Editing a nanobody against a Pyrobaculum HEPN domain protein

The target is a HEPN domain-containing protein from Pyrobaculum sp., or possibly one domain of it: MSCREILWKIKTLCRISCTAAQLTALLNAATAACDCPDLRQYRDYYTEAEPRQDIYTHPDAAHGLMAEVERCIQAPS

The starting binder is a nanobody (VHH) of 123 residues: QVQLVESGGGLVQAGGSLRLSCAASGFTSSRYVMGWYRQAPGKEREFVAAILVSDGRTYYADSVKGRFTISRDNAKNTVYLQMNSLKPEDTAVYYCAVFDLSSDNVDDWRDYWGQGTQVTVSS

Modelled complex:
């Protein structure tokens, strides 16, 4: 997946439903494919979370991630 | 074979209502998201509304919240978008989408898109 495709999936699909395991997989791919270093803190956070936990069980982190994804989508590549 | 068939688009005056339908077939997974996206000419495709099939949670773009309602027929893999208080800025091709999220491996995720239905809101 390209950087843009990965970020788009986080922005749209994980707004509705993602487990921590699914989001960790997307964030691993994003940190490899995108020049968006601020995503690493969210990857580290969700790597330690319960893998089947819905990410909106702790909504502050999920909202912070979505803001960072939006910033990365709009940054020049 | 997965198939998505949209219907219900058309021309309507501002303030009017339309109901879009999307019939989905060929799915074997129970963990997926069904939803609606739209694309106006010269713009990027944008999220409108979605429903998580497993528990019925719904989600809306801020621009449509309070005006649009997504719902699902549990006996059929059919999702509906009730669009009320339509505005000219709602004019777009509306796409039904299904996202199969059953795998933790994101390379196994599959996205299915309908062919789109035109919604035109005249002033």
């Amino acid at each position: 997946m390209s950087c843009r495709e990965i970020l788009w999936k986080i922005k749209t699909l994980c707004r509705i439903s993602c487990t921590a395991a699914q989001l960790t997989a997307l964030l691993n791919a994003a940190t490899a494919a995108c020049d968006c270093p601020d995503l690493r803190q969210y990857r580290d956070y969700y790597t330690e979370a319960e893998p089947r936990q819905d990410i909106y069980t702790h909504p502050d982190a999920a909202h912070g991630l979505m803001a960072e994804v939006e910033r990365c989508i709009q940054a020049p590549s | 074979q997965v198939q998505l068939v949209e219907s219900g688009g058309g021309l309507v005056q501002a303030g009017g209502s339309l109901r879009l339908s999307c019939a989905a077939s060929g799915f074997t997974s129970s963990r997926y998201v069904m939803g609606w996206y739209r694309q106006a000419p010269g713009k990027e495709r944008e999220f409108v509304a979605a429903i998580l099939v497993s528990d019925g949670r719904t989600y809306y773009a801020d621009s449509v919240k309070g005006r649009f309602t997504i719902s699902r027929d549990n006996a059929k893999n059919t999702v509906y978008l009730q669009m009320n208080s339509l505005k000219p800025e709602d004019t777009a091709v509306y796409y039904c989408a299904v996202f199969d999220l059953s795998s933790d491996n994101v390379d196994d995720w599959r996205d299915y898109w309908g062919q789109g239905t035109q919604v035109t809101v005249s002033s």

The site is largely helical. Target residues W8, L13, I16, A25 and L26 offer nonpolar surface, interspersed with K9, T12, R15 and Q22, while target loops contribute S17, C18, T19, R52 and D54. At the start, the binder's V33 and A50 lie against target I16, and its F99 and W109 against target L13. Numbering runs sequentially along each chain and follows no antibody scheme.

All structures and binding outcomes here are predictions, with no measured affinities behind them. Each step is compared with the working design, the best one so far.

The first step is A50V in CDR2, and the modelled interaction gets much stronger. Both alanine and valine touch target I16, but valine brings two more carbons and probably fills the space beside it more snugly. Elsewhere, binder Y59 gains contact with target T12, and binder D104 hydrogen bonds to target T19 and touches target A21, so the whole nanobody may be seated better. V50 joins the working design.

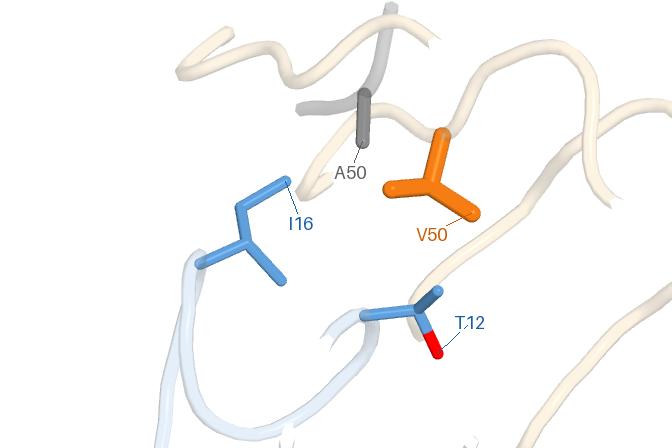
A50V is shown with target T12 and I16, with the old side chain in gray, the new one in orange and target residues in blue. Dashes in these pictures mark polar contacts in a single prediction; the description keeps to bonds found in a majority of the models.

Next comes F99I in CDR3, which makes the modelled interaction much weaker. Phenylalanine rests against target L13, whereas with isoleucine the complex has no reliable predicted arrangement. Both residues are hydrophobic, so the reach or flat shape of the ring probably matters. F99 stays.

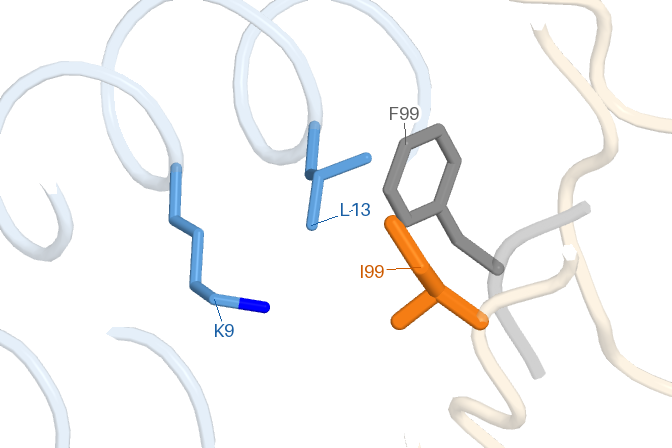
F99I is shown with target K9 and L13.

With D111R, also in CDR3, the modelled interaction weakens sharply. The aspartate forms a salt bridge with target K9, though it also sits near the like-charged target E5. The arginine variant cannot be placed on the target with confidence. A long, positive side chain may be hard to fit next to that lysine, and the edit is dropped.

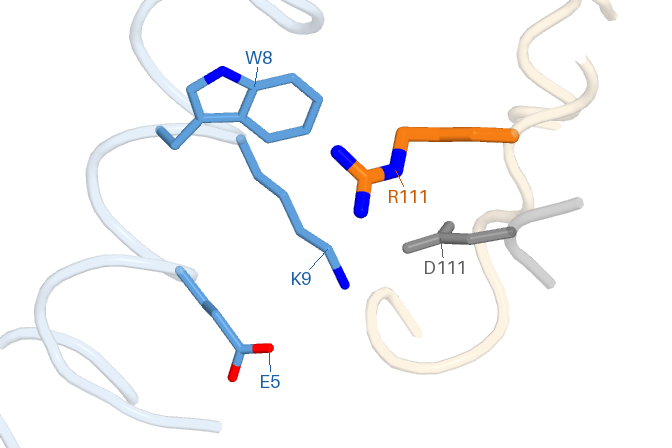
D111R is shown with target E5, W8 and K9.

Returning to binder position 99, F99M gives a much weaker modelled interaction. Again no trustworthy structure emerges to show what replaces the ring on target L13. Methionine is flexible and unbranched, yet it fares as poorly as isoleucine, which supports the idea that this spot favors an aromatic shape. The working design keeps phenylalanine.

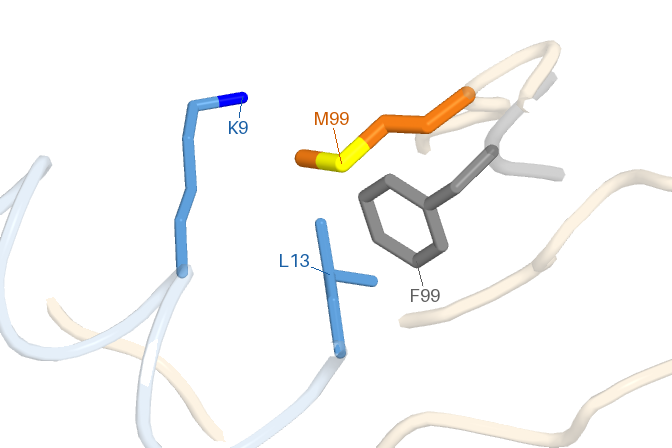
F99M is shown with target K9 and L13.

L101I in CDR3 makes the modelled interaction stronger. The backbone hydrogen bond to target Q22 survives, while leucine's contact with target L13 disappears, so the contacts do not explain the gain. Isoleucine branches closer to the backbone and might steady the loop. I101 is carried forward.

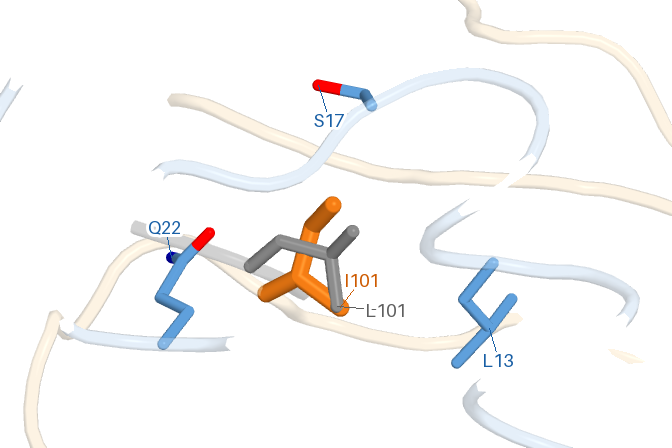
L101I is shown with target L13, S17 and Q22.

The next step, L52A in CDR2, strengthens the modelled interaction. Leucine lies against target S17, while alanine meets target I16. Binder R31 also gains a hydrogen bond to the backbone of target S17, and binder R57 picks up contact with target I16 and a salt bridge to target D54, although binder V106 loses touch with target Q22. The smaller side chain seems to let the neighboring loops settle closer. A52 enters the working design.

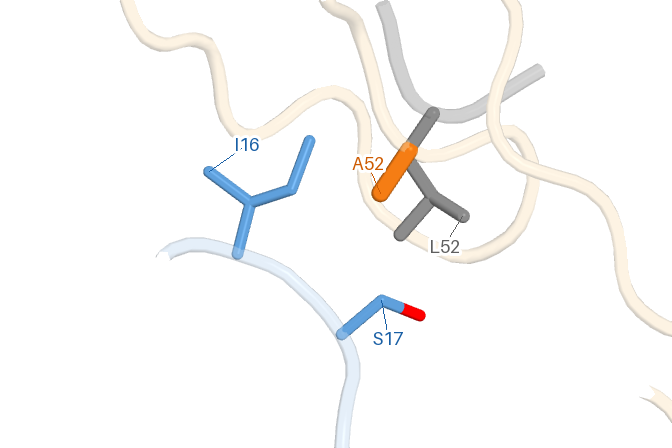
L52A is shown with target I16 and S17.

After I101A, the modelled interaction is far weaker. In the current working design, isoleucine leans on target S17. Alanine keeps the backbone hydrogen bond to target Q22 but gives up that contact, and binder R31 loses its bond to the target S17 backbone. The main chain alone is apparently not enough, and side-chain bulk here probably supports this part of the interface. I101 is retained.

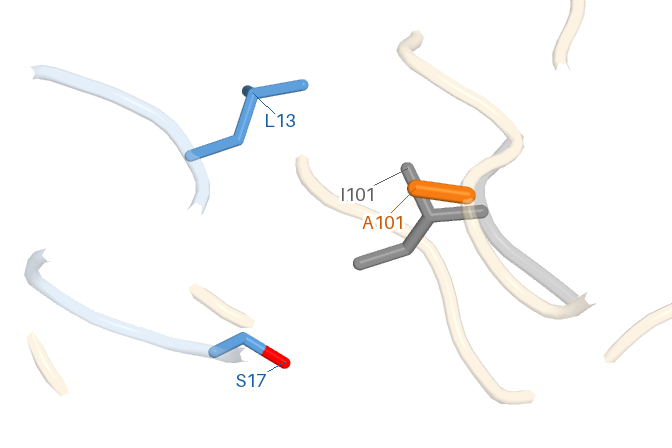
I101A is shown with target L13 and S17.

Y59V in CDR2 weakens the modelled interaction by a large margin. Tyrosine spreads across target K11, T12 and R15, whereas valine touches target R15 and I16. Binder V106 regains target Q22, but that does not make up the difference. A broad ring can lie along the carbon stems of lysine and arginine, and valine is probably too short to cover this stretch of helix. Y59 stays.

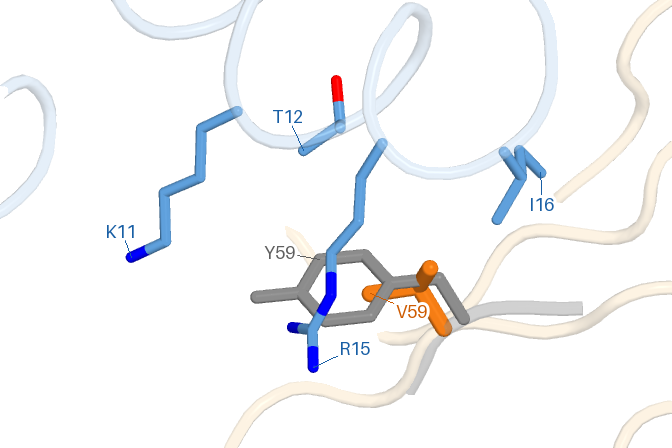
Y59V is shown with target K11, T12, R15 and I16.

R57E reverses a charge in CDR2 and leaves the modelled interaction about the same. Arginine makes a salt bridge with target D54 and a hydrogen bond to the backbone of target I16. Glutamate loses both but still touches I16, and binder Y59 gains a hydrogen bond to target R15. Either the lost polar contacts are worth little or the new one offsets them. The working design keeps R57.

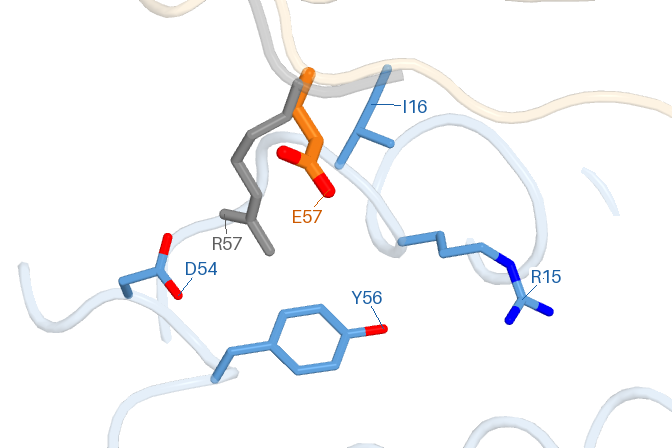
R57E is shown with target R15, I16, D54 and Y56.

The next step combines D55L in CDR2 with D107E and D111S in CDR3, and the modelled interaction gets stronger. Binder D55 only grazes target I16, while L55 settles against target S17. Neither residue at binder position 107 has a lasting contact with the target. S111 has none either, giving up the salt bridge to target K9 but also removing a negative charge near target E5. Elsewhere, binder Y59 gains a hydrogen bond to target R15, and binder W109 reaches target C18.

Added packing and reduced repulsion are both plausible reasons, but no single edit can be credited. The result does suggest that the trouble with D111R comes from adding arginine more than from losing the salt bridge. All three edits are carried forward.

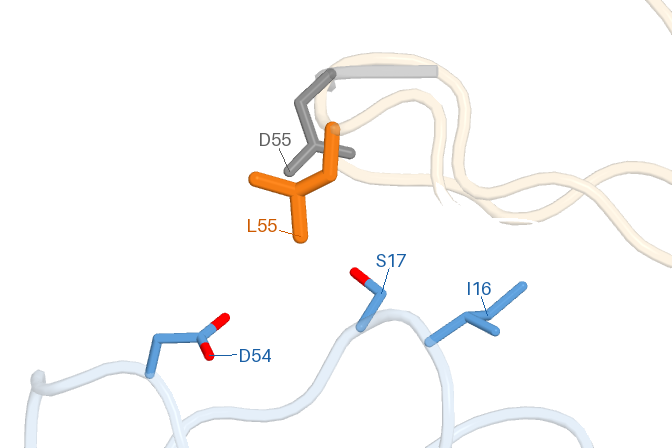
D55L is shown with target I16, S17 and D54.

D104S in CDR3 makes no clear difference to the modelled interaction. The aspartate now forms a salt bridge with target R52, and serine merely brushes target Q22. That bridge seems to add little, as is common for charge pairs that water can reach. D104 remains.

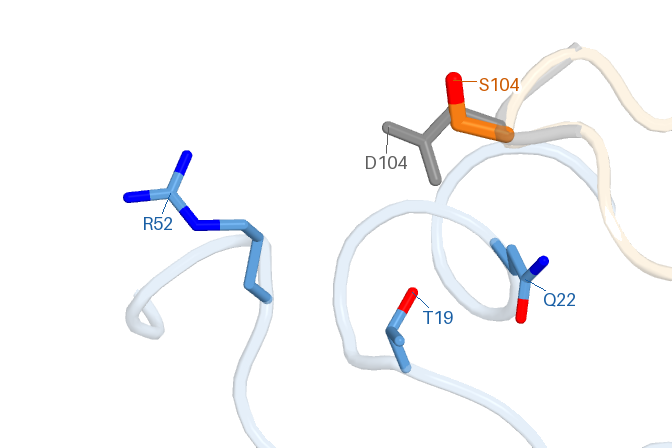
D104S is shown with target T19, Q22 and R52.

With D104E, the modelled interaction holds roughly level. Glutamate preserves the charge on a longer side chain, but the salt bridge gives way to faint contact with target Q22 and R52. This too suggests that the bridge is dispensable. The working design is unchanged.

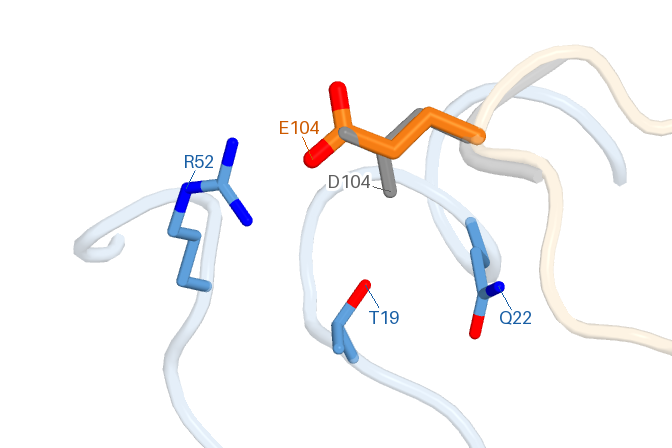
D104E is shown with target T19, Q22 and R52.

In CDR1, R31Y leaves the modelled interaction about as strong as before. Arginine hydrogen bonds to target S17, while tyrosine finds no consistent partner, and binder W109 slips away from target C18. Neither lost contact appears to carry much weight. The edit is not kept.

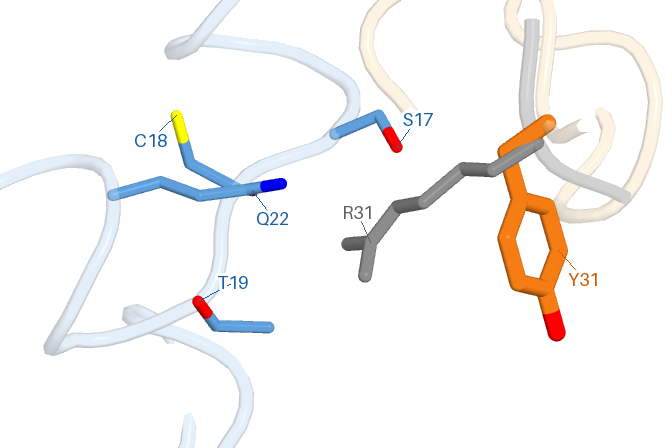
R31Y is shown with target S17, C18, T19 and Q22.

V50W, Y59M and D104Q come together in the next step, and the modelled interaction becomes much weaker. Beforehand, binder V50 sits on target I16, binder Y59 covers target K11, T12 and R15, and binder D104 pairs with target R52. Afterward there is no dependable structure to inspect. Tryptophan may crowd a space that suits valine, and methionine may cover the helix poorly, while position 104 has tolerated other changes. The effects cannot be separated, and all three edits are dropped.

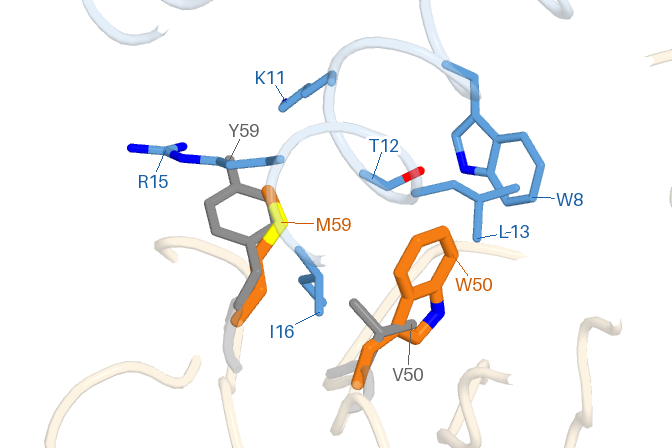
Y59M and V50W are shown with target W8, K11, T12, L13, R15 and I16.

Back in CDR1, R31L yields an essentially unchanged modelled interaction. Like tyrosine, leucine loses the hydrogen bond to target S17 and makes no stable contact of its own, and binder W109 again loses target C18. Position 31 seems peripheral to the interface. R31 stays.

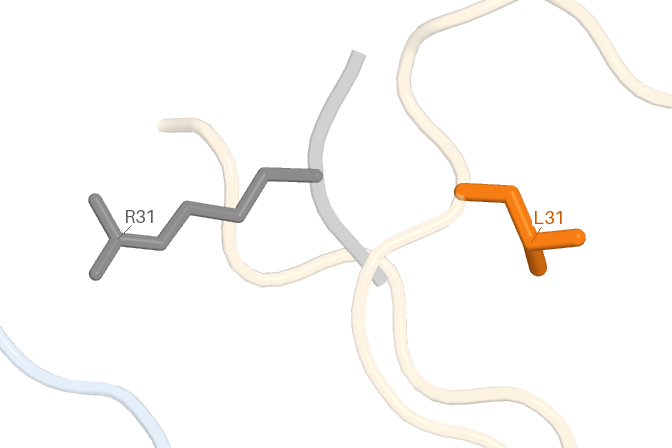
R31L is shown with the old binder laid onto the new pose, and no target residue is close enough to be drawn.

V33L, also in CDR1, makes the modelled interaction weaker. Both valine and leucine touch target L13 and I16, but with leucine, binder Y59 loses its hydrogen bond to target R15. The longer side chain finds no new partner and may nudge an already close fit out of place. V33 is kept.

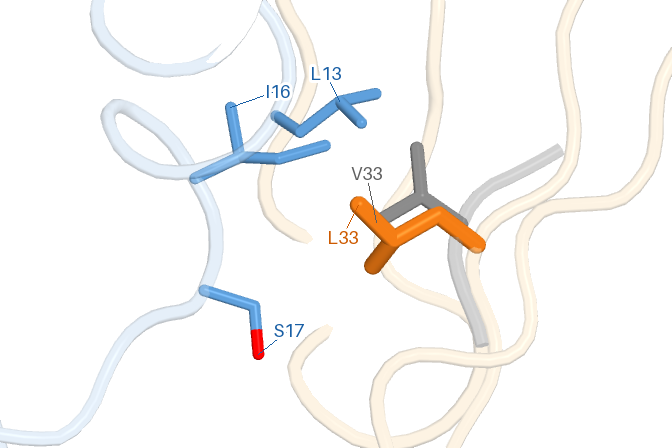
V33L is shown with target L13, I16 and S17.

The best design overall carries A50V, L52A, D55L, L101I, D107E and D111S. Its modelled interaction is much stronger than that of the starting nanobody, and its interface is predicted with confidence.

Its sequence is: QVQLVESGGGLVQAGGSLRLSCAASGFTSSRYVMGWYRQAPGKEREFVAVIAVSLGRTYYADSVKGRFTISRDNAKNTVYLQMNSLKPEDTAVYYCAVFDISSDNVEDWRSYWGQGTQVTVSS

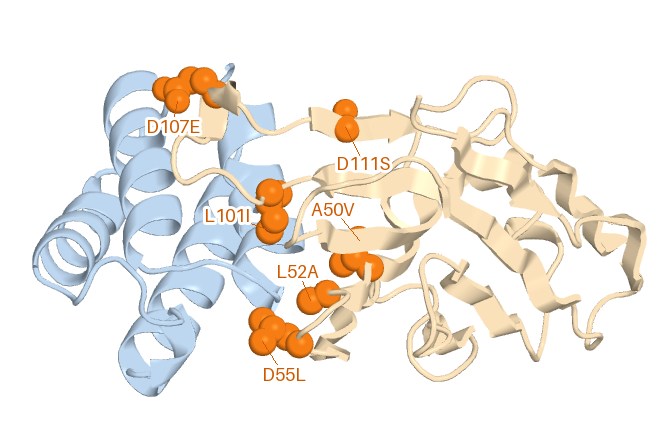
The whole final complex is shown with the target in pale blue, the binder in pale orange and the side chains that differ from the start as orange spheres.

The predictions favor a binder that fits closely around target L13 and I16 with nonpolar side chains of well-matched size. That means valine over leucine at binder position 33, valine over alanine at 50, and alanine over leucine at 52. They also favor aromatic rings, with binder F99 on target L13 and binder Y59 along target K11, T12 and R15. At binder position 101, isoleucine does best of the residues tried, touching target S17 while its backbone bonds to target Q22. Binder V106 and W109 cover the region around target Q22 and L26, and framework F47 lies on target W8 and T12, though no step tests these positions.

The polar contacts of binder positions 31, 57 and 104 seem to matter less, since each can be given up with little predicted change. Binder L55, E107 and S111 are favored as a set. The changes to avoid, according to the predictions, are replacing the rings at binder positions 59 and 99 with aliphatic side chains, trimming 101 to alanine, enlarging 33 to leucine, and placing arginine at 111 beside target K9. Tryptophan at binder position 50 is also suspect, though it is only tried alongside other edits.